Interviewer: What chemical problem does this site on the repressor protein pose?

Designer: It mixes hydrophobic side chains with charges of both signs, spread over helices and loops. A binder has to cover the greasy parts while compensating any polar group it takes away from water.

Interviewer: The target sequence is: MKLNTEKIRELRLSKGFTQIEVAETIGYTNRNSYSQVETGKREPNLHRLSLLANLYEVTIDELMK

The starting antibody Fv is: VH: EVQLVQSGAEVKKPGESLKISCKGSGYTSRKYWIGWVRQMPGKGLEWMGIIYPADGSIRYSPSFQGQVTISADKSITTAYLQWSSLKASDTAMYYCARLSWVSGELFIYWGQGTLVTVSS VL: DIVMTQTPLSSPVTLGQPASISCRSSQSLDDLDGESLLSWLQQRPGQPPRLLIYKASNRASGVPDRFSGSGAGTDFTLKISRVEAEDVGVYYCMQGVILILTFGGGTKVEIK

Modelled complex:
Amino acid sequence: MKLNTEKIRELRLSKGFTQIEVAETIGYTNRNSYSQVETGKREPNLHRLSLLANLYEVTIDELMK
Amino acid sequence: EVQLVQSGAEVKKPGESLKISCKGSGYTSRKYWIGWVRQMPGKGLEWMGIIYPADGSIRYSPSFQGQVTISADKSITTAYLQWSSLKASDTAMYYCARLSWVSGELFIYWGQGTLVTVSS
Amino acid sequence: DIVMTQTPLSSPVTLGQPASISCRSSQSLDDLDGESLLSWLQQRPGQPPRLLIYKASNRASGVPDRFSGSGAGTDFTLKISRVEAEDVGVYYCMQGVILILTFGGGTKVEIK
């Protein structure tokens, strides 16, 4: 089971968030960290995944493919 | 204070079903995961799977996918682990654990364990 | 899958002397912010596990100063500066980098 990066990008854009806003909200200190999540280069840990699901108002399963 | 209380020890025969429980109290946040951990006699710890009770999302370790079912009550402080058909190799101690993060600090609270013995 | 290898398997220690436990992972445990997502657990005889260290070097609440963690990337160490009788038990490293958690095989600490 892998992160659905296309869905995650669509969710961010539909909510009107920048990548920097998402990075800050899920606790990354590096502004580029979230962009690596969206491109599929890195996956968030369990904690950050739950924060992302909460921010996008979806279930954790909806972020996965 | 956070407490996880597991259901009592079980003695079962191969082929029987079983559902054990993990009831939590002392917390109001819904931002946590509940994991189940197997410890076979004299062996180490193995993650079986985790559930995010707030939305019901579940992730199984590959070794346990299709072998057990993890679930939680809708309303909800209780998580469950169940087998449709027990094997003798399922004899083990089973722990539940609650994982949460507060201000970057990880908290893990453990149940007392449920001993499951499967023998003919 | 990330493989977690602990050494030694058993660590008999004279009371009051130090103990050192190693954990090696098959892949880097560093996250994107440079934090190492490695935890250490203690399991005393007959008890459930207990979190000692998170993020490689941070002691969990209530954990005595004699426990310290270090390391980054793939190599991590748990040290007990002066082993006490209550420190007898099995110690596990645990990774949380990928979306599947895994444990090391455990290291038994005992008083000789």
């Amino acid at each position: 089971m892998k992160l659905n990066t296309e869905k995650i990008r669509e969710l961010r854009l539909s909510k009107g968030f920048t990548q920097i806003e998402v990075a800050e909200t899920i606790g990354y200190t590096n502004r580029n960290s979230y962009s690596q999540v969206e491109t599929g280069k890195r996956e968030p840990n369990l904690h950050r995944l739950s924060l992302l699901a909460n921010l996008y108002e979806v279930t954790i399963d909806e972020l996965m493919k | 204070e956070v407490q996880l209380v597991q259901s009592g020890a079980e003695v079962k025969k191969p082929g029987e079903s079983l559902k054990i429980s993990c009831k939590g109290s002392g917390y109001t946040s819904r931002k946590y995961w509940i994991g189940w951990v197997r410890q076979m006699p004299g062996k180490g710890l193995e993650w079986m799977g985790i559930i995010y009770p707030a939305d019901g999302s579940i992730r199984y370790s590959p070794s346990f996918q299709g072998q057990v079912t993890i679930s939680a009550d809708k309303s909800i402080t209780t998580a469950y682990l169940q087998w449709s058909s027990l094997k003798a190799s399922d004899t083990a101690m089973y722990y539940c654990a609650r994982l949460s993060w507060v201000s970057g600090e990880l908290f893990i609270y453990w149940g007392q364990g449920t001993l499951v013995t499967v023998s003919s | 899958d990330i493989v977690m290898t602990q050494t030694p398997l058993s660590s008999p220690v004279t009371l009051g002397q130090p103990a050192s436990i190693s954990c090696r992972s098959s892949q880097s445990l560093d996250d994107l912010d440079g934090e190492s997502l490695l935890s250490w657990l203690q399991q005393r005889p007959g008890q459930p596990p207990r979190l000692l260290i998170y993020k490689a070097s941070n002691r969990a609440s209530g954990v005595p100063d004699r426990f310290s963690g270090s390391g980054a990337g793939t190599d991590f160490t748990l040290k007990i500066s002066r082993v006490e009788a209550e420190d007898v038990g099995v110690y596990y490293c645990m990774q949380g980098v990928i979306l599947i958690l895994t444990f090391g095989g455990g290291t038994k600490v005992e008083i000789k």

How should we read the comparisons?

Designer: All structures and outcomes here are computed predictions rather than measurements, and real binding may differ. H: and L: mark the binder's heavy and light chains, and unprefixed residues belong to the target. Numbering is sequential along each chain, with no antibody scheme. Each candidate is built on the best design so far, the incumbent, and compared with it.

Interviewer: How does L:Asp33→Phe, in CDR-L1, fare?

Designer: It ranks lower. The aspartate forms a salt bridge with Arg48, lies against Tyr28 and hydrogen-bonds to Thr29, Ser33 and the Asn30 backbone. Phenylalanine has no reliable placement, but its ring cannot supply that charge or those hydrogen bonds, which probably explains the drop.

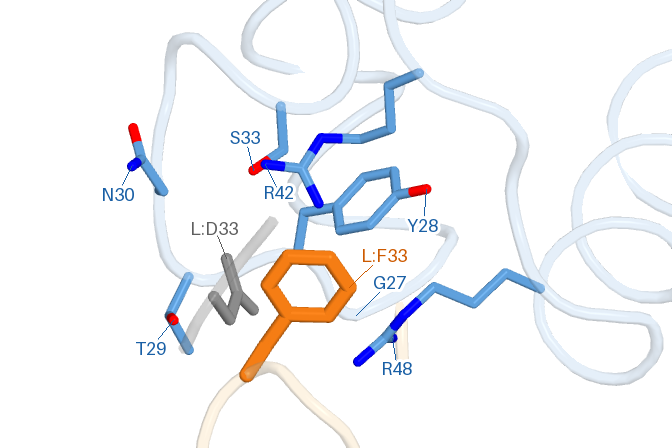
L:Asp33→Phe, with the old side chain gray, the new one orange, and target residues including Tyr28, Thr29 and Arg48 blue. Here and below, any dashes link polar atoms that lie close in one sampled model; only those that persist from model to model count as bonds in the text.

Interviewer: What about H:Trp101→Tyr/L:Val97→Asp?

Designer: The pair is expected to hurt. The CDR-H3 tryptophan rests on His47, while the CDR-L3 valine only grazes the loop from Glu43 to Asn45. Neither new side chain is placed confidently, and the smaller ring, the added charge or both could be responsible.

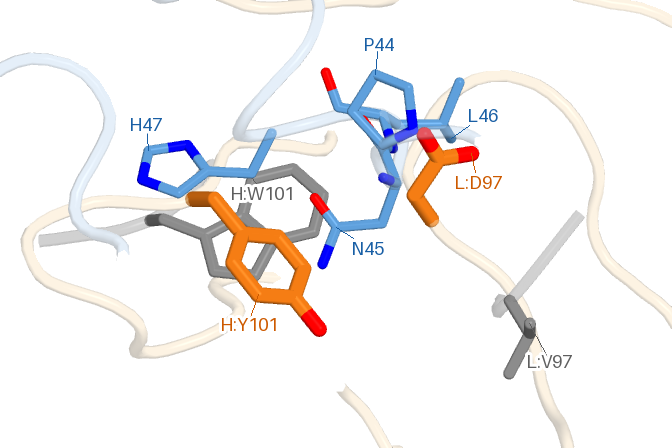
H:Trp101→Tyr/L:Val97→Asp laid onto the incumbent's pose, with Pro44, Asn45, Leu46 and His47.

Interviewer: And L:Leu99→Thr, in CDR-L3?

Designer: It ranks higher and becomes the incumbent. Leucine touches Leu49 and Met64, whereas threonine sits against Leu46. Elsewhere, L:Ile98 gains contact with Glu43, and H:Arg59 with Met1. The shorter, more polar side chain may let this loop settle better where the target's own loop meets a helix.

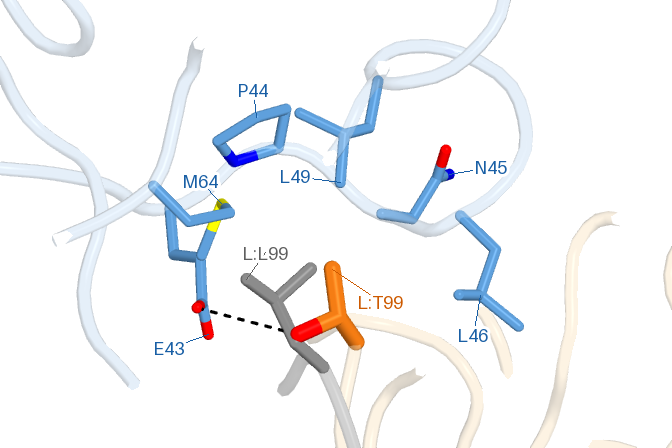
L:Leu99→Thr with Glu43, Leu46, Leu49 and Met64.

Interviewer: What does L:Val97→Tyr do?

Designer: It is computed to be strongly unfavorable. Valine merely brushes the stretch from Arg42 to Asn45. Tyrosine lies against Arg42 and hydrogen-bonds to it, and L:Asp33 gains a hydrogen bond to Ser33. These gains don't explain the result, so added contacts alone are a poor guide.

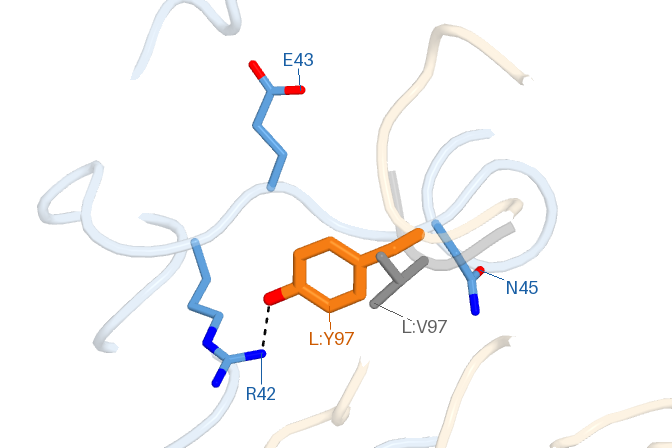
L:Val97→Tyr beside Arg42, Glu43 and Asn45.

Interviewer: How does H:Ile58→Ala/L:Leu37→Tyr compare?

Designer: It is far superior by the score, and both replacements carry forward. In CDR-L1, leucine's contact with Asn45 gives way to a tyrosine hydrogen bond with Arg48. The CDR-H2 position stays peripheral, with alanine just skimming Asp61.

Around them, L:Asp31 gains a salt bridge to Arg42, L:Asp33 leans on Arg48 and H:Trp33 reaches Ser50. H:Arg59 leaves Met1, and the hydrogen bonds from H:Ser57 to the Ile60 backbone and L:Asp33 to the Thr29 backbone disappear. Better engagement of the arginines is a plausible cause, but neither replacement can be credited alone.

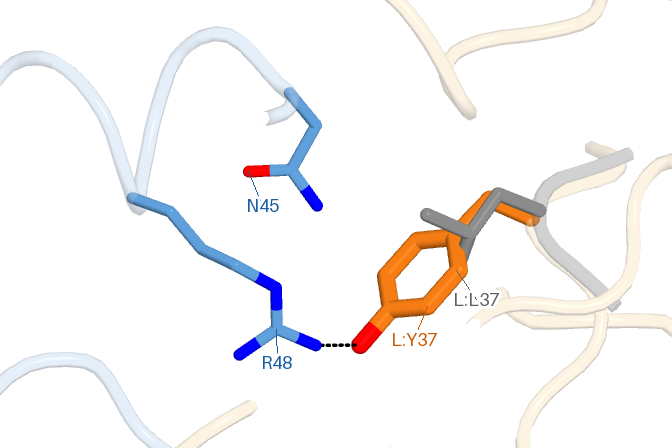
L:Leu37→Tyr with Asn45 and Arg48.

Interviewer: What happens with H:Ser57→Tyr, in CDR-H2?

Designer: That is expected to reduce affinity. Serine fits against Ile60 and Asp61, hydrogen-bonding to both the backbone and side chain of Asp61. Tyrosine keeps the packing and extends to Met64 but loses those bonds, presumably because its hydroxyl lies too far out.

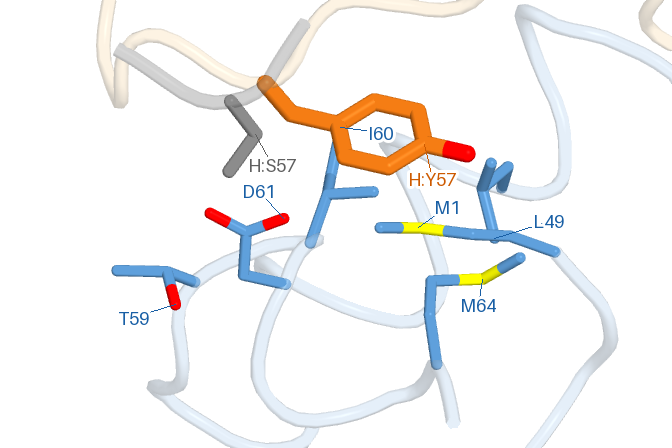
H:Ser57→Tyr near Ile60, Asp61 and Met64.

Interviewer: And L:Asp31→Thr?

Designer: It ranks far lower. This CDR-L1 aspartate forms salt bridges with both Arg42 and Arg48. Threonine's position is uncertain, but a neutral hydroxyl cannot replace those charge pairs, which is the likely cost.

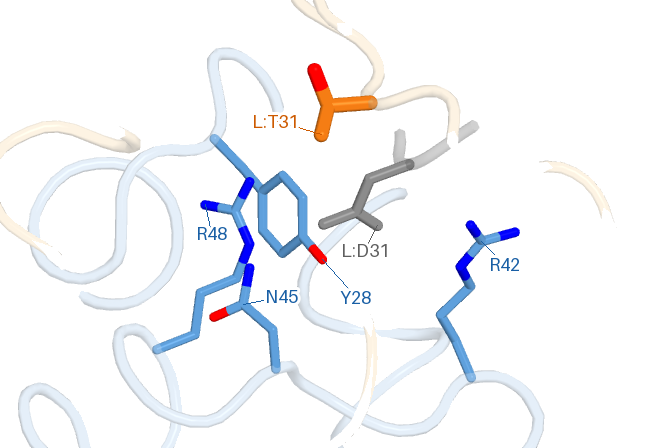
L:Asp31→Thr laid onto the incumbent's pose, with Tyr28, Arg42 and Arg48.

Interviewer: Where does L:Ile98→Tyr land?

Designer: About level with the incumbent, which stays. Isoleucine rests on Glu43, while tyrosine only skirts Glu43 through Leu46. Its CDR-L3 neighbor L:Thr99 shifts its packing from Leu46 to Glu43, perhaps compensating.

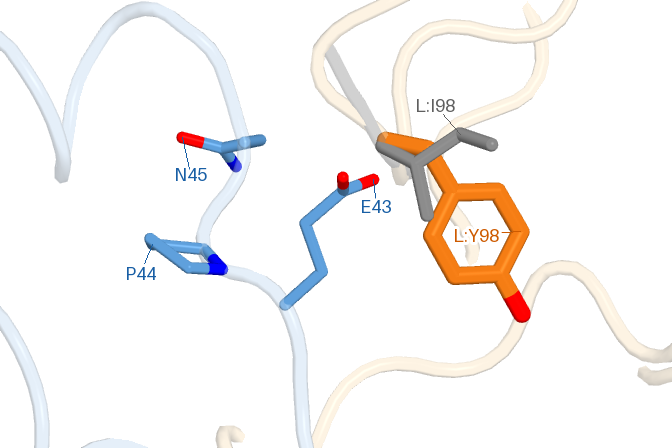
L:Ile98→Tyr beside Glu43, Pro44 and Asn45.

Interviewer: What of H:Ser57→His?

Designer: It is expected to hurt substantially. Histidine touches Met1 and Ile60 but gives up serine's packing and hydrogen bonds with Asp61. Both rings tried here lose those bonds, suggesting that the start of this target helix suits a small hydroxyl held close to the backbone.

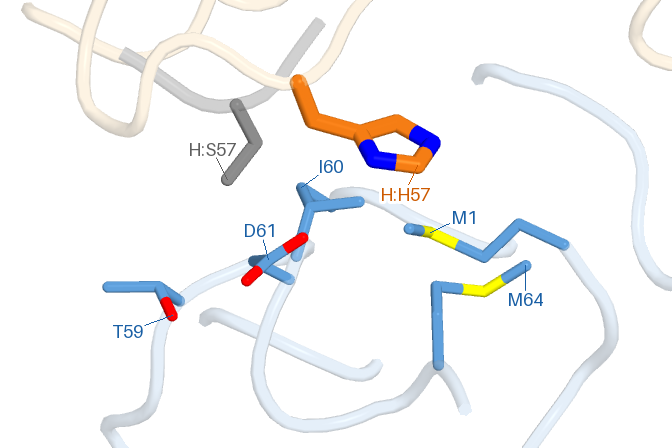
H:Ser57→His with Met1, Ile60 and Asp61.

Interviewer: How about L:Asp33→Thr?

Designer: That candidate is far inferior by the score. In the incumbent, the aspartate lies against Arg48 and pairs with its charge. Threonine cannot be placed with confidence. Since a small polar residue and bulky phenylalanine both fall short here, the missing carboxylate is a likely common cause.

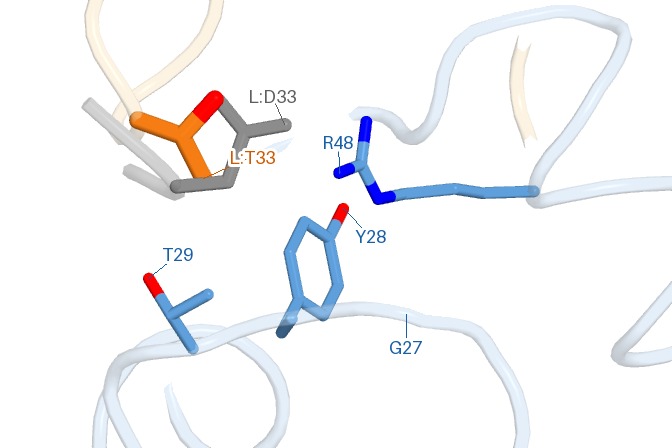
L:Asp33→Thr near Tyr28, Thr29 and Arg48.

Interviewer: And L:Asp31→Ser/L:Asp33→Glu?

Designer: Together they are expected to reduce affinity sharply. The aspartates engage Arg42 and Arg48, and the prediction leaves both replacements unsettled. Serine removes one charge, while glutamate holds the other a methylene farther out. Either could disturb the arrangement, and this pair cannot separate them.

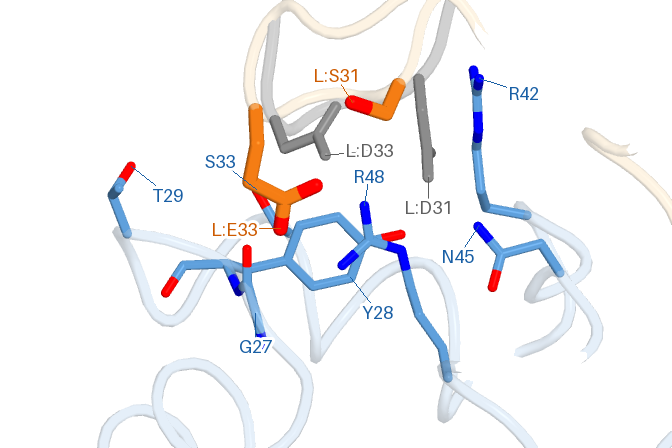
L:Asp31→Ser/L:Asp33→Glu laid onto the incumbent's pose, with Tyr28, Arg42 and Arg48.

Interviewer: What comes of H:Tyr52→Val/H:Trp101→Arg?

Designer: It ranks much lower. The CDR-H2 tyrosine covers Ser50 and Ile60, and the tryptophan covers Leu46 and His47. Neither replacement has a dependable pose. Losing broad aromatic surfaces may weaken the packing, and arginine adds a charge near a hydrophobic patch, but their separate effects are unknown.

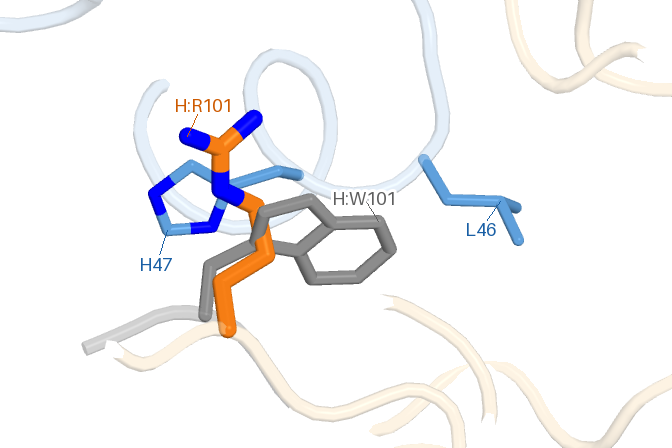
H:Trp101→Arg laid onto the incumbent's pose, with Leu46 and His47.

Interviewer: How does L:Leu101→Phe, in CDR-L3, do?

Designer: It is computed to be highly unfavorable. Both side chains contact Leu46, and H:Arg59 regains Met1, so the contacts offer no clear explanation. A rigid ring may fit this space less well than leucine.

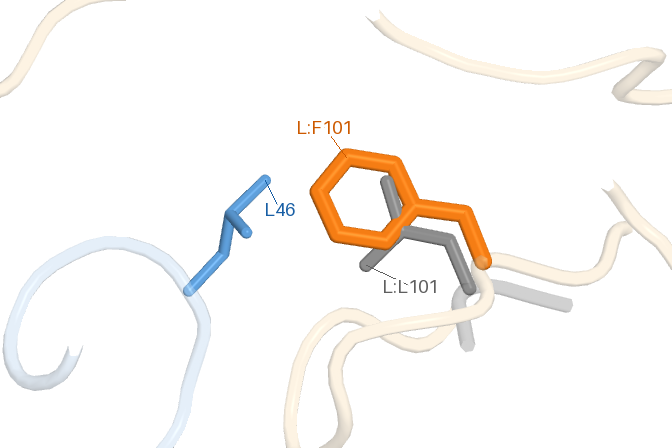
L:Leu101→Phe against Leu46.

Interviewer: What about L:Leu32→Gln?

Designer: It is expected to hurt a great deal. This CDR-L1 leucine nestles among Tyr28, Ser33, Gln36 and Arg42. Glutamine keeps Tyr28 and Ser33 and adds a hydrogen bond to Thr29, but leaves the others. The backbone hydrogen bonds of L:Asp30 to Arg42 and L:Thr99 to Glu43 also go, as does L:Asp33's packing against Arg48. The new polar contact apparently cannot repay the loss of a snug nonpolar fit.

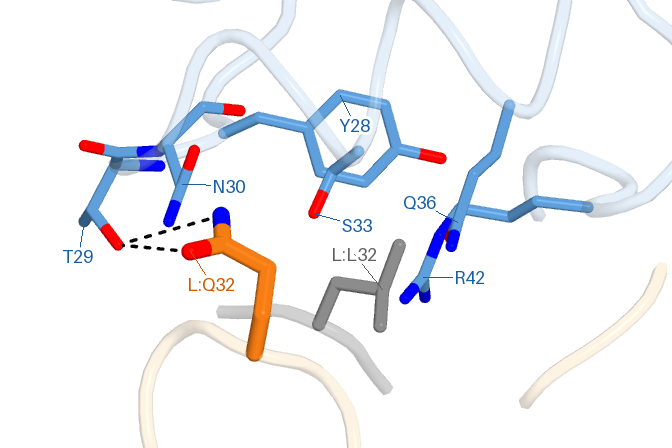
L:Leu32→Gln among Tyr28, Thr29, Ser33, Gln36 and Arg42.

Interviewer: And L:Gly96→Asp, in CDR-L3?

Designer: It is expected to enhance affinity, and it joins the incumbent. Glycine and aspartate both scarcely reach Asn45, and L:Asp33 loses its packing against Arg48 while keeping the salt bridge. The contacts don't account for the gain. Longer-range attraction to the arginines or an effect on loop shape is possible, though speculative.

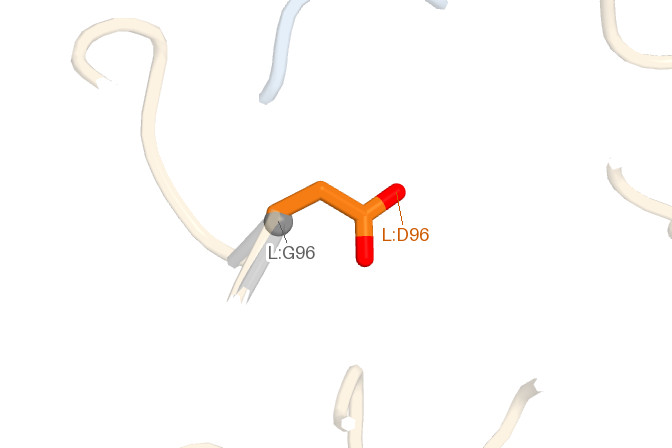
L:Gly96→Asp, with no target residue close enough to be drawn.

Interviewer: How does L:Leu32→Ile compare?

Designer: It is inferior by the score. Isoleucine retains Tyr28, Ser33 and Arg42 but misses Gln36, and L:Asp31 loses its hydrogen bond and packing with Tyr28. Isoleucine branches nearer the backbone than leucine, so, taken with glutamine, it suggests that both shape and hydrophobicity matter here.

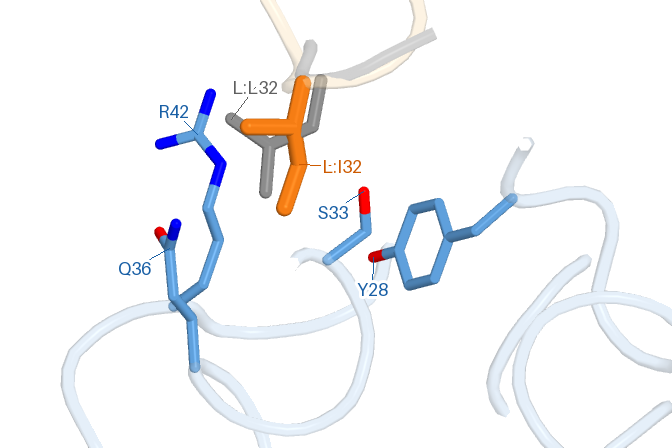
L:Leu32→Ile among Tyr28, Ser33, Gln36 and Arg42.

Interviewer: What does H:Trp101→Ala do?

Designer: It ranks lower. Tryptophan spans Leu46 and His47, whereas alanine reaches only His47. H:Trp33 gains a hydrogen bond to the Leu46 backbone, but that seems insufficient to offset the lost surface.

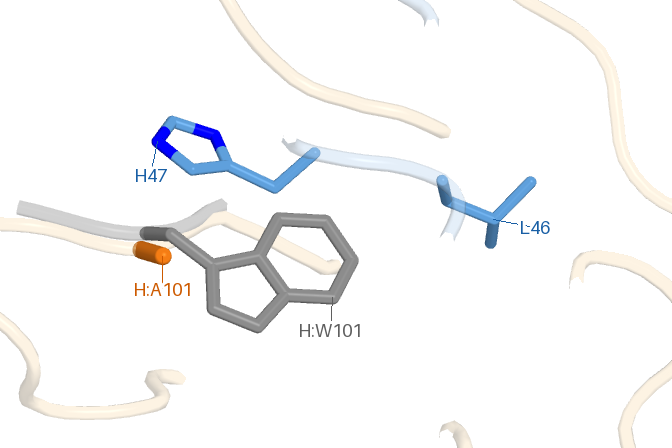
H:Trp101→Ala with Leu46 and His47.

Interviewer: Which design stands highest overall?

Designer: The one carrying H:Ile58→Ala/L:Leu37→Tyr/L:Gly96→Asp/L:Leu99→Thr. It ranks far above the start, and its interface is predicted with confidence.

Its sequence is: VH: EVQLVQSGAEVKKPGESLKISCKGSGYTSRKYWIGWVRQMPGKGLEWMGIIYPADGSARYSPSFQGQVTISADKSITTAYLQWSSLKASDTAMYYCARLSWVSGELFIYWGQGTLVTVSS VL: DIVMTQTPLSSPVTLGQPASISCRSSQSLDDLDGESYLSWLQQRPGQPPRLLIYKASNRASGVPDRFSGSGAGTDFTLKISRVEAEDVGVYYCMQDVITILTFGGGTKVEIK

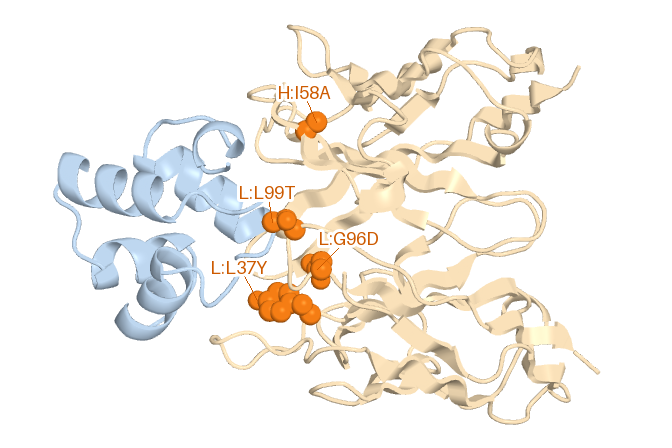
The whole final complex, with the target pale blue, the binder pale orange and the side chains that differ from the start as orange spheres.

Interviewer: So what does this target want from a binder?

Designer: At Arg42 and Arg48, the predictions favor the short acidic side chains of L:Asp31 and L:Asp33, with L:Leu32 filling the neighboring space by Tyr28 and Gln36. L:Tyr37 offers Arg48 a hydrogen bond, though its benefit is seen only together with H:Ala58.

Across Leu46, His47, Ser50 and Ile60, they favor aromatic and aliphatic cover from H:Trp33, H:Ile50, H:Tyr52, H:Trp101 and L:Leu101, although the evidence for the first two is their contacts alone. Small hydroxyl residues suit the target's acids, with H:Ser57 hydrogen-bonding to Asp61 and L:Thr99 to Glu43. L:Asp96 is favored without a clear direct partner.

The predictions argue against neutralizing L:Asp31 or L:Asp33, changing the shape or polarity of L:Leu32, trimming H:Trp101 to alanine, and putting rings in place of H:Ser57, L:Val97 or L:Leu101, even where a ring adds contacts.